# Mutating a minibinder against a Sphingomonas EthD domain-containing protein

The target is an EthD domain-containing protein from Sphingomonas: MTIAFAVPRGRTAGNLAPPPPFEQRIVPPAAPGRGQIMVKFTILLKRKPSLTHDQFVEHHRNIHADLFMSVAVVKATVRRYVQQHALPVELPGMPPVKYDGVTELWFDDVEALERCFSDSEYLQRIRPDEESFLDLHGCDFIVSRENVVKA

The starting binder is: SDELKRLAERVERALRESGDGDVSLFRAWMAAKQASSDPSFDEEERRRIRRMLDRLAREARRRARRRAAAQQ

Predicted starting complex, target first:
């Protein structure tokens, strides 16, 4: 019995070649400047219990990201894709971190988000990889709009 | 609870729909996933919600496989 983890899964970048200089990596959103606000899908990621944090990060950066970006619906709908990986930082008075990482995906609207994650190729190719490295019941998500207070 | 009953009915409806109902499975999955983190549900109710998530995910994969096979 396969547990489907299509939607609130971290689709998250792993090992990419060194990123280009920061300014070049942030392509100005061609979309929404003029009254259209993009939708952001944020996914809080827990790794499978059988993996260490570092094993999760390596797979996420190096395997999952390439697979995710290879799928046609992803290319057509995801405008920006950012992975975050938890640092082993202990801040006084703060509880331990609950997640191994965060995936951020930007879409033109909710319909595009829904089209991406309900797509057959996504479900057949990306979804099994998500099942291989994530504790999907422990992952959470939010669909939101950004309000940029300081750039 | 009444909220769990409504969620279950939504999930069952999405599972029964045939044809191009993949978005309805995804929407039902999102609703169930949000509910799985809701502190107003007790542990038994959360187990039921997790089972709904598993059922929805299985059906989505099954439909995707059928579409792939039909295109051959």
């Amino acid at each position: 019995m396969t547990i489907a983890f299509a939607v609130p899964r971290g689709r998250t970048a792993g090992n990419l070649a060194p990123p280009p200089p920061f300014e070049q990596r942030i392509v100005p959103p061609a979309a929404p400047g003029r009254g259209q606000i993009m939708v952001k899908f944020t996914i809080l990621l827990k790794r499978k219990p059988s993996l260490t944090h570092d094993q999760f990060v390596e797979h996420h950066r190096n395997i999952h990201a390439d697979l995710f970006m290879s799928v046609a619906v992803v290319k057509a709908t995801v405008r920006r894709y950012v992975q975050q990986h938890a640092l082993p930082v202990e801040l006084p008075g703060m509880p331990p971190v609950k997640y191994d990482g965060v995936t951020e995906l930007w879409f033109d609207d909710v319909e595009a988000l829904e089209r991406c994650f309900s797509d057959s190729e996504y479900l057949q190719r990306i979804r099994p990889d998500e099942e291989s490295f994530l504790d999907l019941h422990g992952c959470d998500f939010i669909v939101s709009r950004e309000n940029v207070v300081k750039a | 609870s009444d909220e769990l009953k409504r969620l279950a009915e939504r999930v069952e409806r999405a599972l029964r729909e045939s044809g191009d109902g993949d978005v309805s499975l995804f929407r039902a999955w999102m609703a169930a996933k949000q509910a799985s983190s809701d502190p107003s549900f007790d542990e038994e109710e959360r187990r039921r919600i997790r089972r709904m998530l598993d059922r929805l995910a299985r059906e989505a994969r099954r439909r995707a496989r059928r579409r792939a096979a039909a295109q051959q």

All structures and mutational effects described here come from computation, not from experiment.

1. Binder Ala57, in helix 3, only grazes target Ile3 and Phe5, so what does the larger side chain of A57L do? It is predicted to be neutral, and the starting design remains the template, the best design so far. The binder shifts, with Leu57 resting against target Arg127 and binder Arg61 against target Pro128. Added contacts need not mean a better interface.

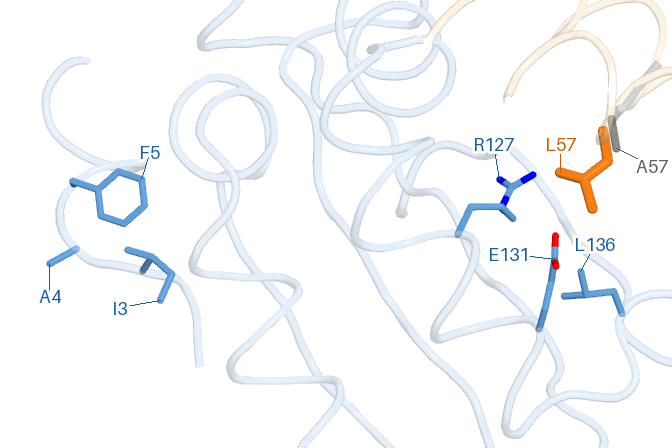
A57L is shown with target Ile3, Phe5, Arg127 and Glu131, with the old side chain in gray, the new one in orange and the target's residues in blue. Here and below, any dashes link polar atoms that lie close in one sampled model; some don't hold up in repeat predictions, and the text doesn't count them.

2. Binder Arg27 and Arg61 form salt bridges with target Glu114 and Glu131, respectively. How does R27S/R61Q fare? It is predicted to weaken binding. In a shifted pose, Ser27 only brushes target Pro8, while Gln61 hydrogen-bonds to the backbone of target Leu123. One hydrogen bond may be too little to replace two charge pairs.

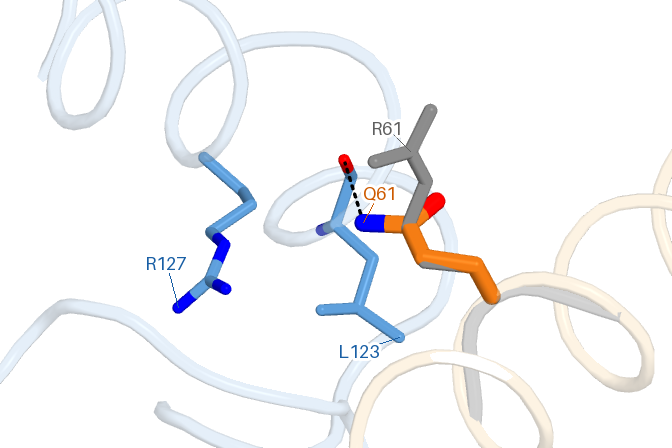
R61Q is shown near target Leu123 and Arg127, with the template overlaid on the variant's pose.

3. What happens when the same replacement of Arg61 is part of D22N/K33Q/R61Q? Binder Asp22, in a loop, lightly touches target Ser118 and Ser120, while Lys33 lies on target Phe141 and hydrogen-bonds to the target backbone at Leu136, His137 and Cys139. The predicted effect is positive, and this variant becomes the template. The pose shifts, and Asn22 and Gln61 hydrogen-bond to the target backbone at Ser118 and Leu123, respectively. Gln33 keeps the lysine's contacts except for His137. Neutral amides seem to suit this exposed backbone, although no single mutation can be credited. Since R61Q appears here too, R27S is the likelier culprit in variant 2.

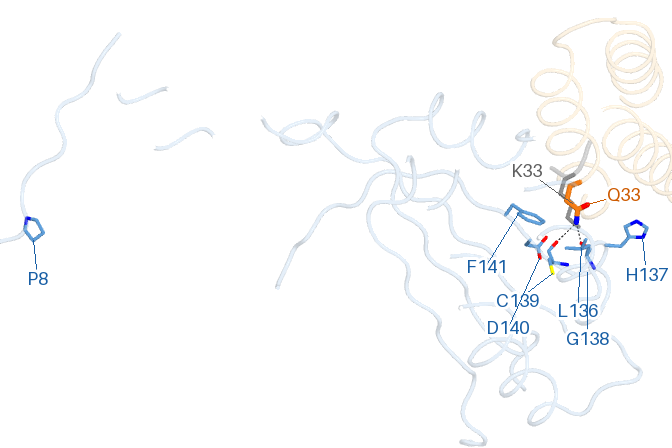
K33Q is shown with target Leu136, His137, Cys139 and Phe141.

4. With binder Asn22 bonded to target Ser118, Arg50 lying against target His137 and Ala60 against target Leu123, what comes of N22Y/R50H/A60R? It is predicted to be strongly deleterious, and the binder can no longer be placed reliably on the target. Tyrosine removes the bonding amide and arginine may crowd target Leu123, but there are no dependable contacts to test either idea.

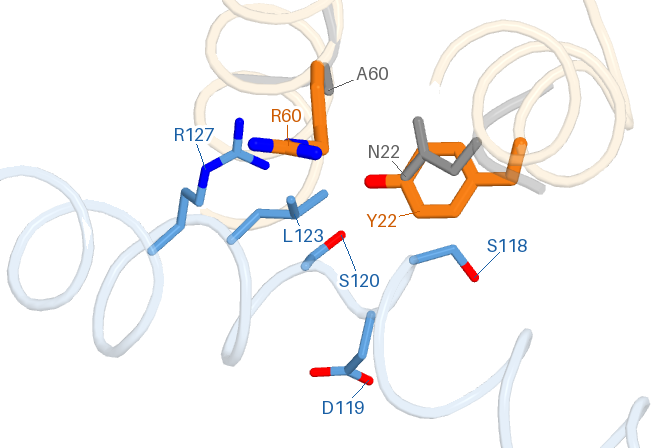
N22Y and A60R are overlaid on the template's pose, near target Ser118, Ser120 and Leu123.

5. Binder Val23, in helix 2, sits against target Glu114. Does the extra carbon of V23L matter? The mutation is predicted to weaken binding, so valine stays. Leu23 meets the same glutamate, but the binder shifts, perhaps to make room for it. The contacts alone do not explain the loss.

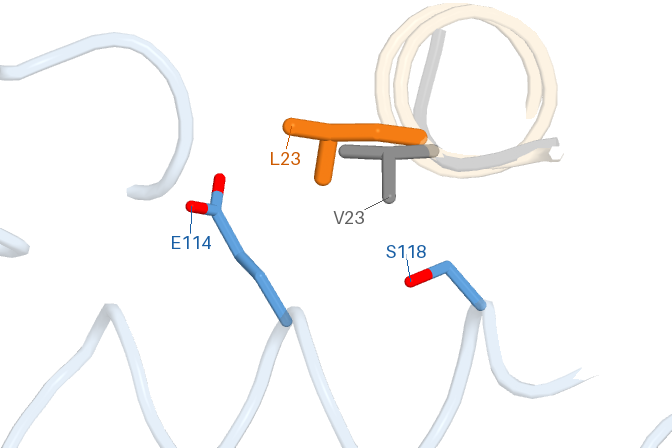
V23L is shown by target Glu114 and Ser118, with the template overlaid on the variant's pose.

6. Binder Ser37 hydrogen-bonds to target Asp140. Binder Ala64 nestles against target Ser120 and Leu123 and makes a backbone hydrogen bond with target Gln124, which binder Arg65 just reaches. What does S37Y/A64Y/R65P do? The predicted effect is strongly negative, with no trustworthy pose. The tyrosines may be too large for these close approaches, and proline, which lacks a backbone NH, may disrupt helix 3.

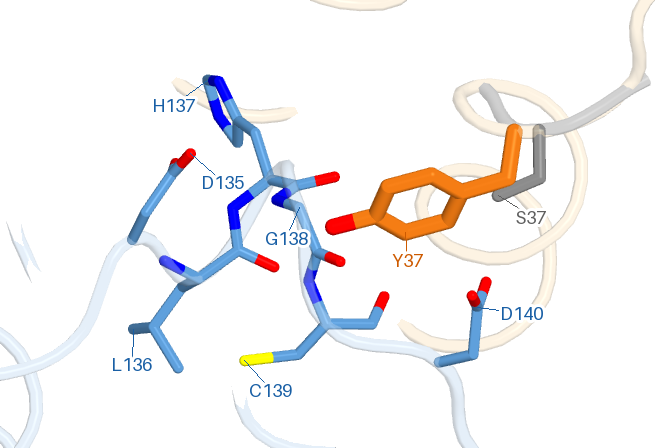
S37Y is overlaid on the template's pose, beside target residues Asp135 to Asp140.

7. Binder Phe26 rests on target Leu113, Glu114 and Phe117, whereas Ala68 hardly reaches target Gln124. How does F26A/A68L compare with the template? It is predicted to weaken binding greatly. Leu68 settles on target Ser120 and Gln124, and binder Gln61 and Arg65 also engage that glutamine. However, Ala26 only skims target Ser118, and the shifted binder loses packing at its Val23, Met30 and Ala60. The aromatic ring probably anchors helix 2 in a way that gains along helix 3 cannot replace.

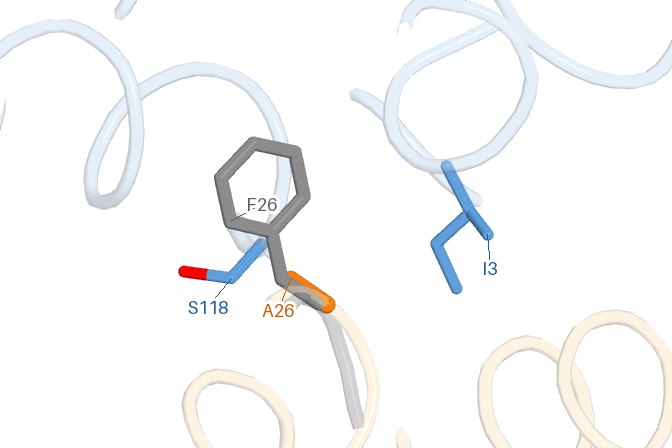
F26A is shown with target Ile3 and Ser118, with the template overlaid on the variant's pose.

8. What about S37A/D54L/R67N, given that Ser37 bonds to target Asp140, while Asp54 and Arg67 make only glancing contact with target His137 and Ser120? It is predicted to be strongly deleterious. The binder adopts a different pose, in which Asn67 hydrogen-bonds to target Ser120, Ala37 grazes target Arg11 and Leu54 has no consistent partner. Losing the serine hydroxyl is a plausible cause, as is putting a hydrophobic residue at a polar site.

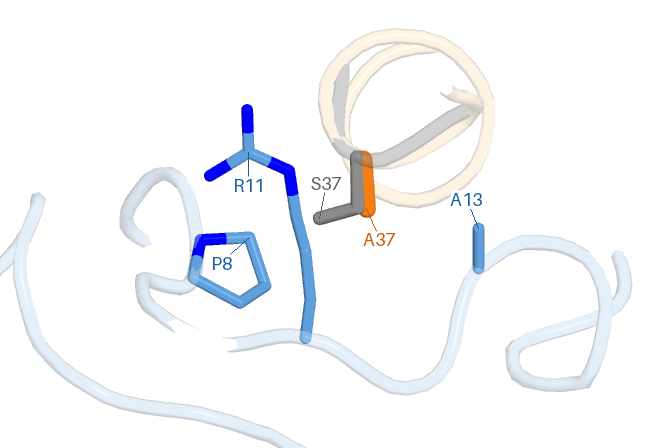
S37A is shown with target Pro8, Arg11 and Ala13, with the template overlaid on the variant's pose.

9. Binder Val23 and Ala60 lean on target Glu114 and Leu123, respectively. What follows when V23N/A60T makes both more polar? The predicted effect is strongly negative, and no reliable pose emerges. Both new residues form helices less readily than alanine, and threonine's branched, hydroxyl-bearing side chain may fit poorly against a leucine.

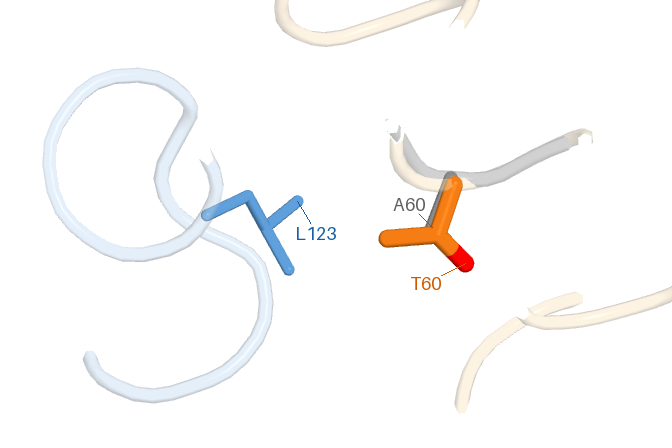
A60T is overlaid on the template's pose, next to target Leu123.

10. How does V23L/A64R behave, changing both the valine on target Glu114 and the alanine beside target Ser120, Leu123 and Gln124? It is predicted to weaken binding greatly, leaving the binder's placement uncertain. V23L alone costs less on this same template, which points to Arg64 for the additional damage. A long, charged side chain probably has no room where the two helices approach so closely.

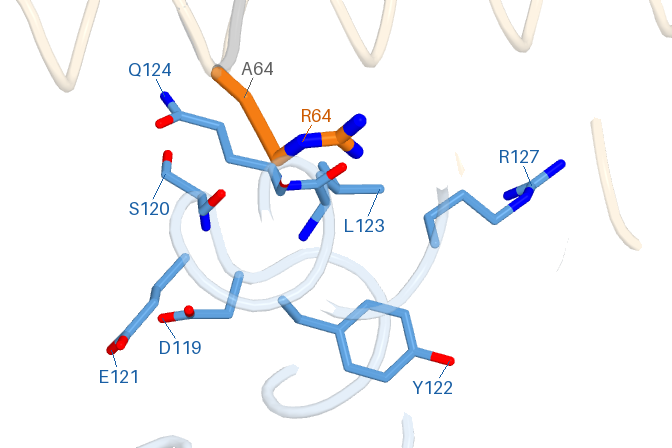
A64R is overlaid on the template's pose, near target Ser120, Leu123 and Gln124.

11. Binder Phe26 covers the patch around target Phe117, Gln33 lies on target Phe141 and bonds to the nearby backbone, and Leu53 touches target His137. What is the effect of F26S/Q33E/L53F? It is predicted to be strongly deleterious. The binder docks differently, with Phe53 on target Phe41, Phe141 and Val143, and neither Ser26 nor Glu33 holds a lasting contact. Loss of the ring at position 26 may again matter, and a charged glutamate cannot donate hydrogen bonds to backbone carbonyls as glutamine can.

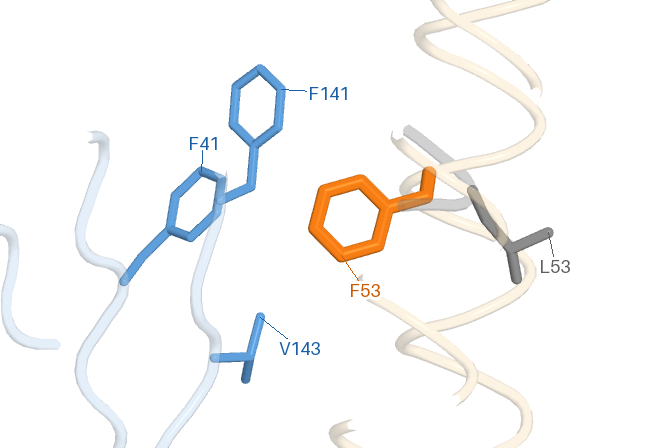
L53F is shown with target Phe41, Phe141 and Val143, with the template overlaid on the variant's pose.

12. Near the end of helix 3, binder Arg67 and Ala68 scarcely meet target Ser120 and Gln124. What does R67Q/A68L change? It is predicted to strengthen binding, and both mutations enter the template. Gln67 hydrogen-bonds to target Ser120, Leu68 lies across target Ser120 and Gln124, and binder Gln61 gains hydrogen bonding to the latter. Together they probably secure this end of the helix. Leu68 makes the same contacts in variant 7, which supports blaming F26A there.

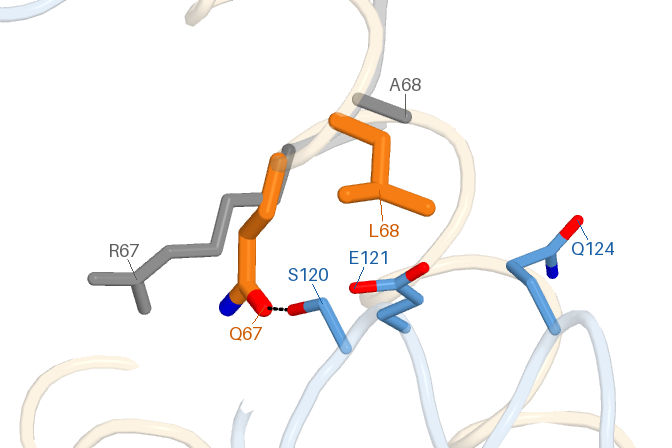
R67Q and A68L are shown with target Ser120, Glu121 and Gln124.

13. Binder Ala31, in helix 2, has no regular partner on the target. Does adding a charge with A31R make a difference? It is predicted to be neutral and is not kept. Arg31 finds no partner either, suggesting that this position lies outside the interface.

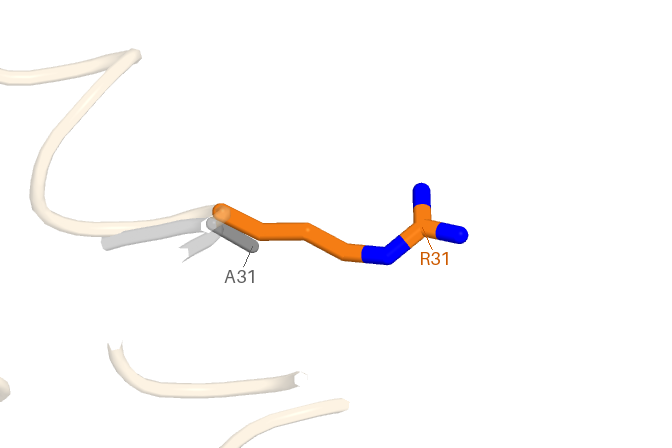
A31R is shown with no target residue near enough to draw.

14. Binder Val23 still sits against target Glu114, so how does V23L fare on the current template? This time it is predicted to be neutral, and the template is unchanged. Leu23 again touches that glutamate in a shifted pose. The added contacts of helix 3 may cushion the change, but on neither template does leucine offer an advantage.

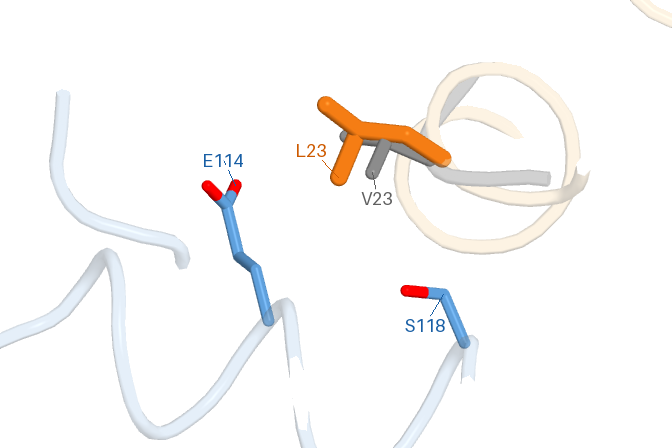
V23L is shown near target Glu114 and Ser118, with the current template overlaid on the variant's pose.

15. Binder Arg27 pairs with target Glu114, while Ala60 and Ala64 fit against the target helix around Leu123. What results from R27E/A60L/A64G? The predicted effect is strongly negative, and the complex has no dependable arrangement. Any of the three could contribute: Glu27 would face a like charge, Leu60 adds bulk at a close contact, and Gly64 removes a packing methyl group while loosening the helix.

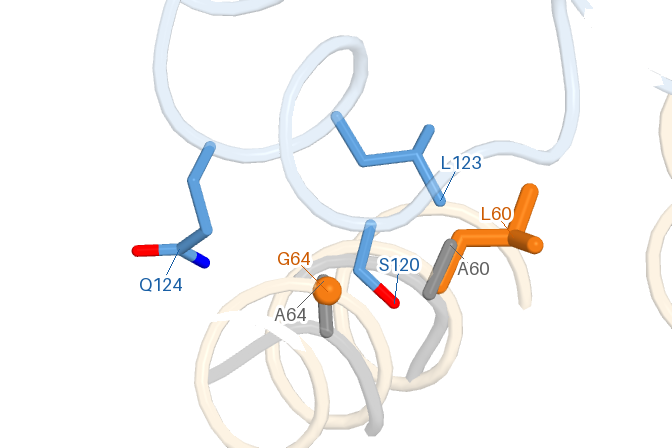
A60L and A64G are overlaid on the template's pose, near target Ser120, Leu123 and Gln124.

16. Binder Gln34, in helix 2, lies at the fringe of target Phe141. How does the hydrophobic replacement Q34I fare? It is predicted to be deleterious. The binder shifts, Ile34 only brushes target Val7, and binder Asn22 loses its packing against target Leu123. Isoleucine apparently gains little burial here while giving up the ability to form side-chain hydrogen bonds.

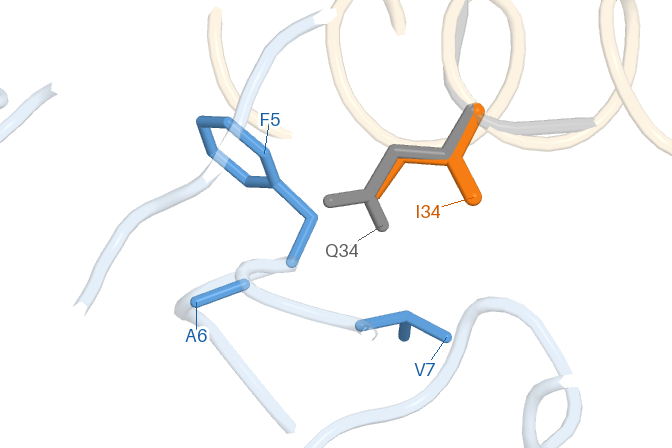
Q34I is shown with target Phe5, Ala6 and Val7, with the template overlaid on the variant's pose.

17. Binder Trp29 rests on target Phe141, and Ala60 on target Leu123. What happens when W29F/A60G makes both smaller? The variant is predicted to weaken binding greatly. In a shifted pose, Phe29 meets target Thr2 and Ala4, binder Phe26 picks up target Phe5, and Gly60 hardly reaches target Leu123. Binder Asn22 and Val23 lose packing, and Ser37 loses its bond to target Asp140. The larger ring and the methyl group may both help hold the binder in register, but their effects cannot be separated.

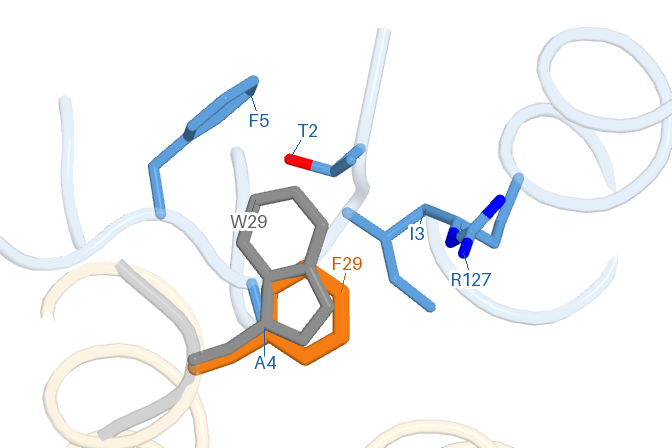
W29F is shown with target Thr2, Ala4, Phe5 and Arg127, with the template overlaid on the variant's pose.

18. Binder Ser36, in helix 2, makes only marginal contact with target His137. What does S36L do? It is predicted to be beneficial and joins the template. Leu36 packs against that histidine, although binder Gln33 loses its bond to the backbone of target Cys139. Covering the histidine with a nonpolar, helix-favoring side chain probably outweighs that loss.

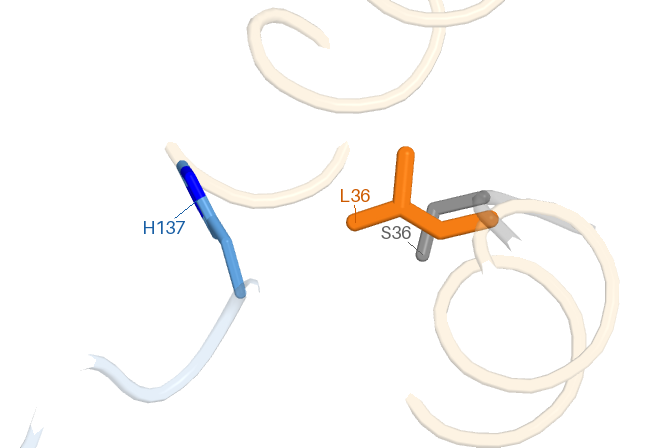
S36L is shown with target His137.

The best design overall is variant 18, which carries D22N/K33Q/S36L/R61Q/R67Q/A68L. Its interface is modelled with confidence, and it is predicted to bind far better than the starting design.

Its sequence is: SDELKRLAERVERALRESGDGNVSLFRAWMAAQQALSDPSFDEEERRRIRRMLDRLAREAQRRARRQLAAQQ

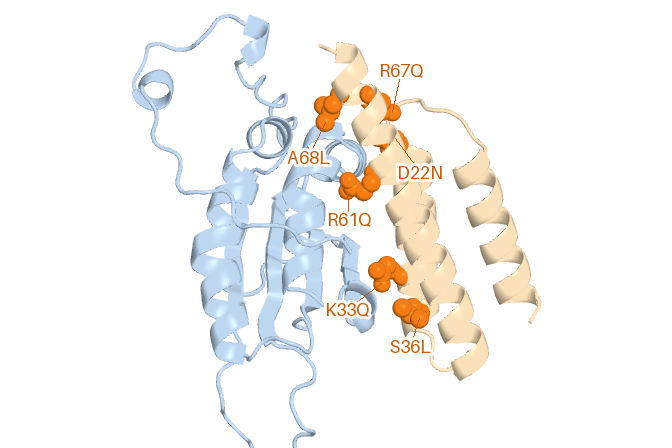
The final complex is shown with the target in pale blue, the binder in pale orange and the side chains that differ from the start as orange spheres.

Along binder helix 2, the predictions favor large nonpolar side chains: Phe26 on target Leu113 and Phe117, Trp29 and Met30 around target Phe141, and Leu36 on target His137, the only gain traced to a single mutation. Polar partners surround them. Binder Arg27 pairs with target Glu114, Ser37 bonds to target Asp140, and the amides of Gln33, Gln34 and the loop residue Asn22 reach the target's backbone.

Along helix 3, they favor alanine at positions 60 and 64, close against target Leu123. They also favor glutamine at 61 and 67, bonding to the target's Leu123 backbone and Ser120, and leucine at 68, lying over target Ser120 and Gln124. They argue against shrinking the binder's aromatic residues, replacing the two alanines with bulky residues or glycine, putting proline in the helix, or giving up the polar partners at positions 27, 34 and 37, although most of these warnings rest on variants with several mutations.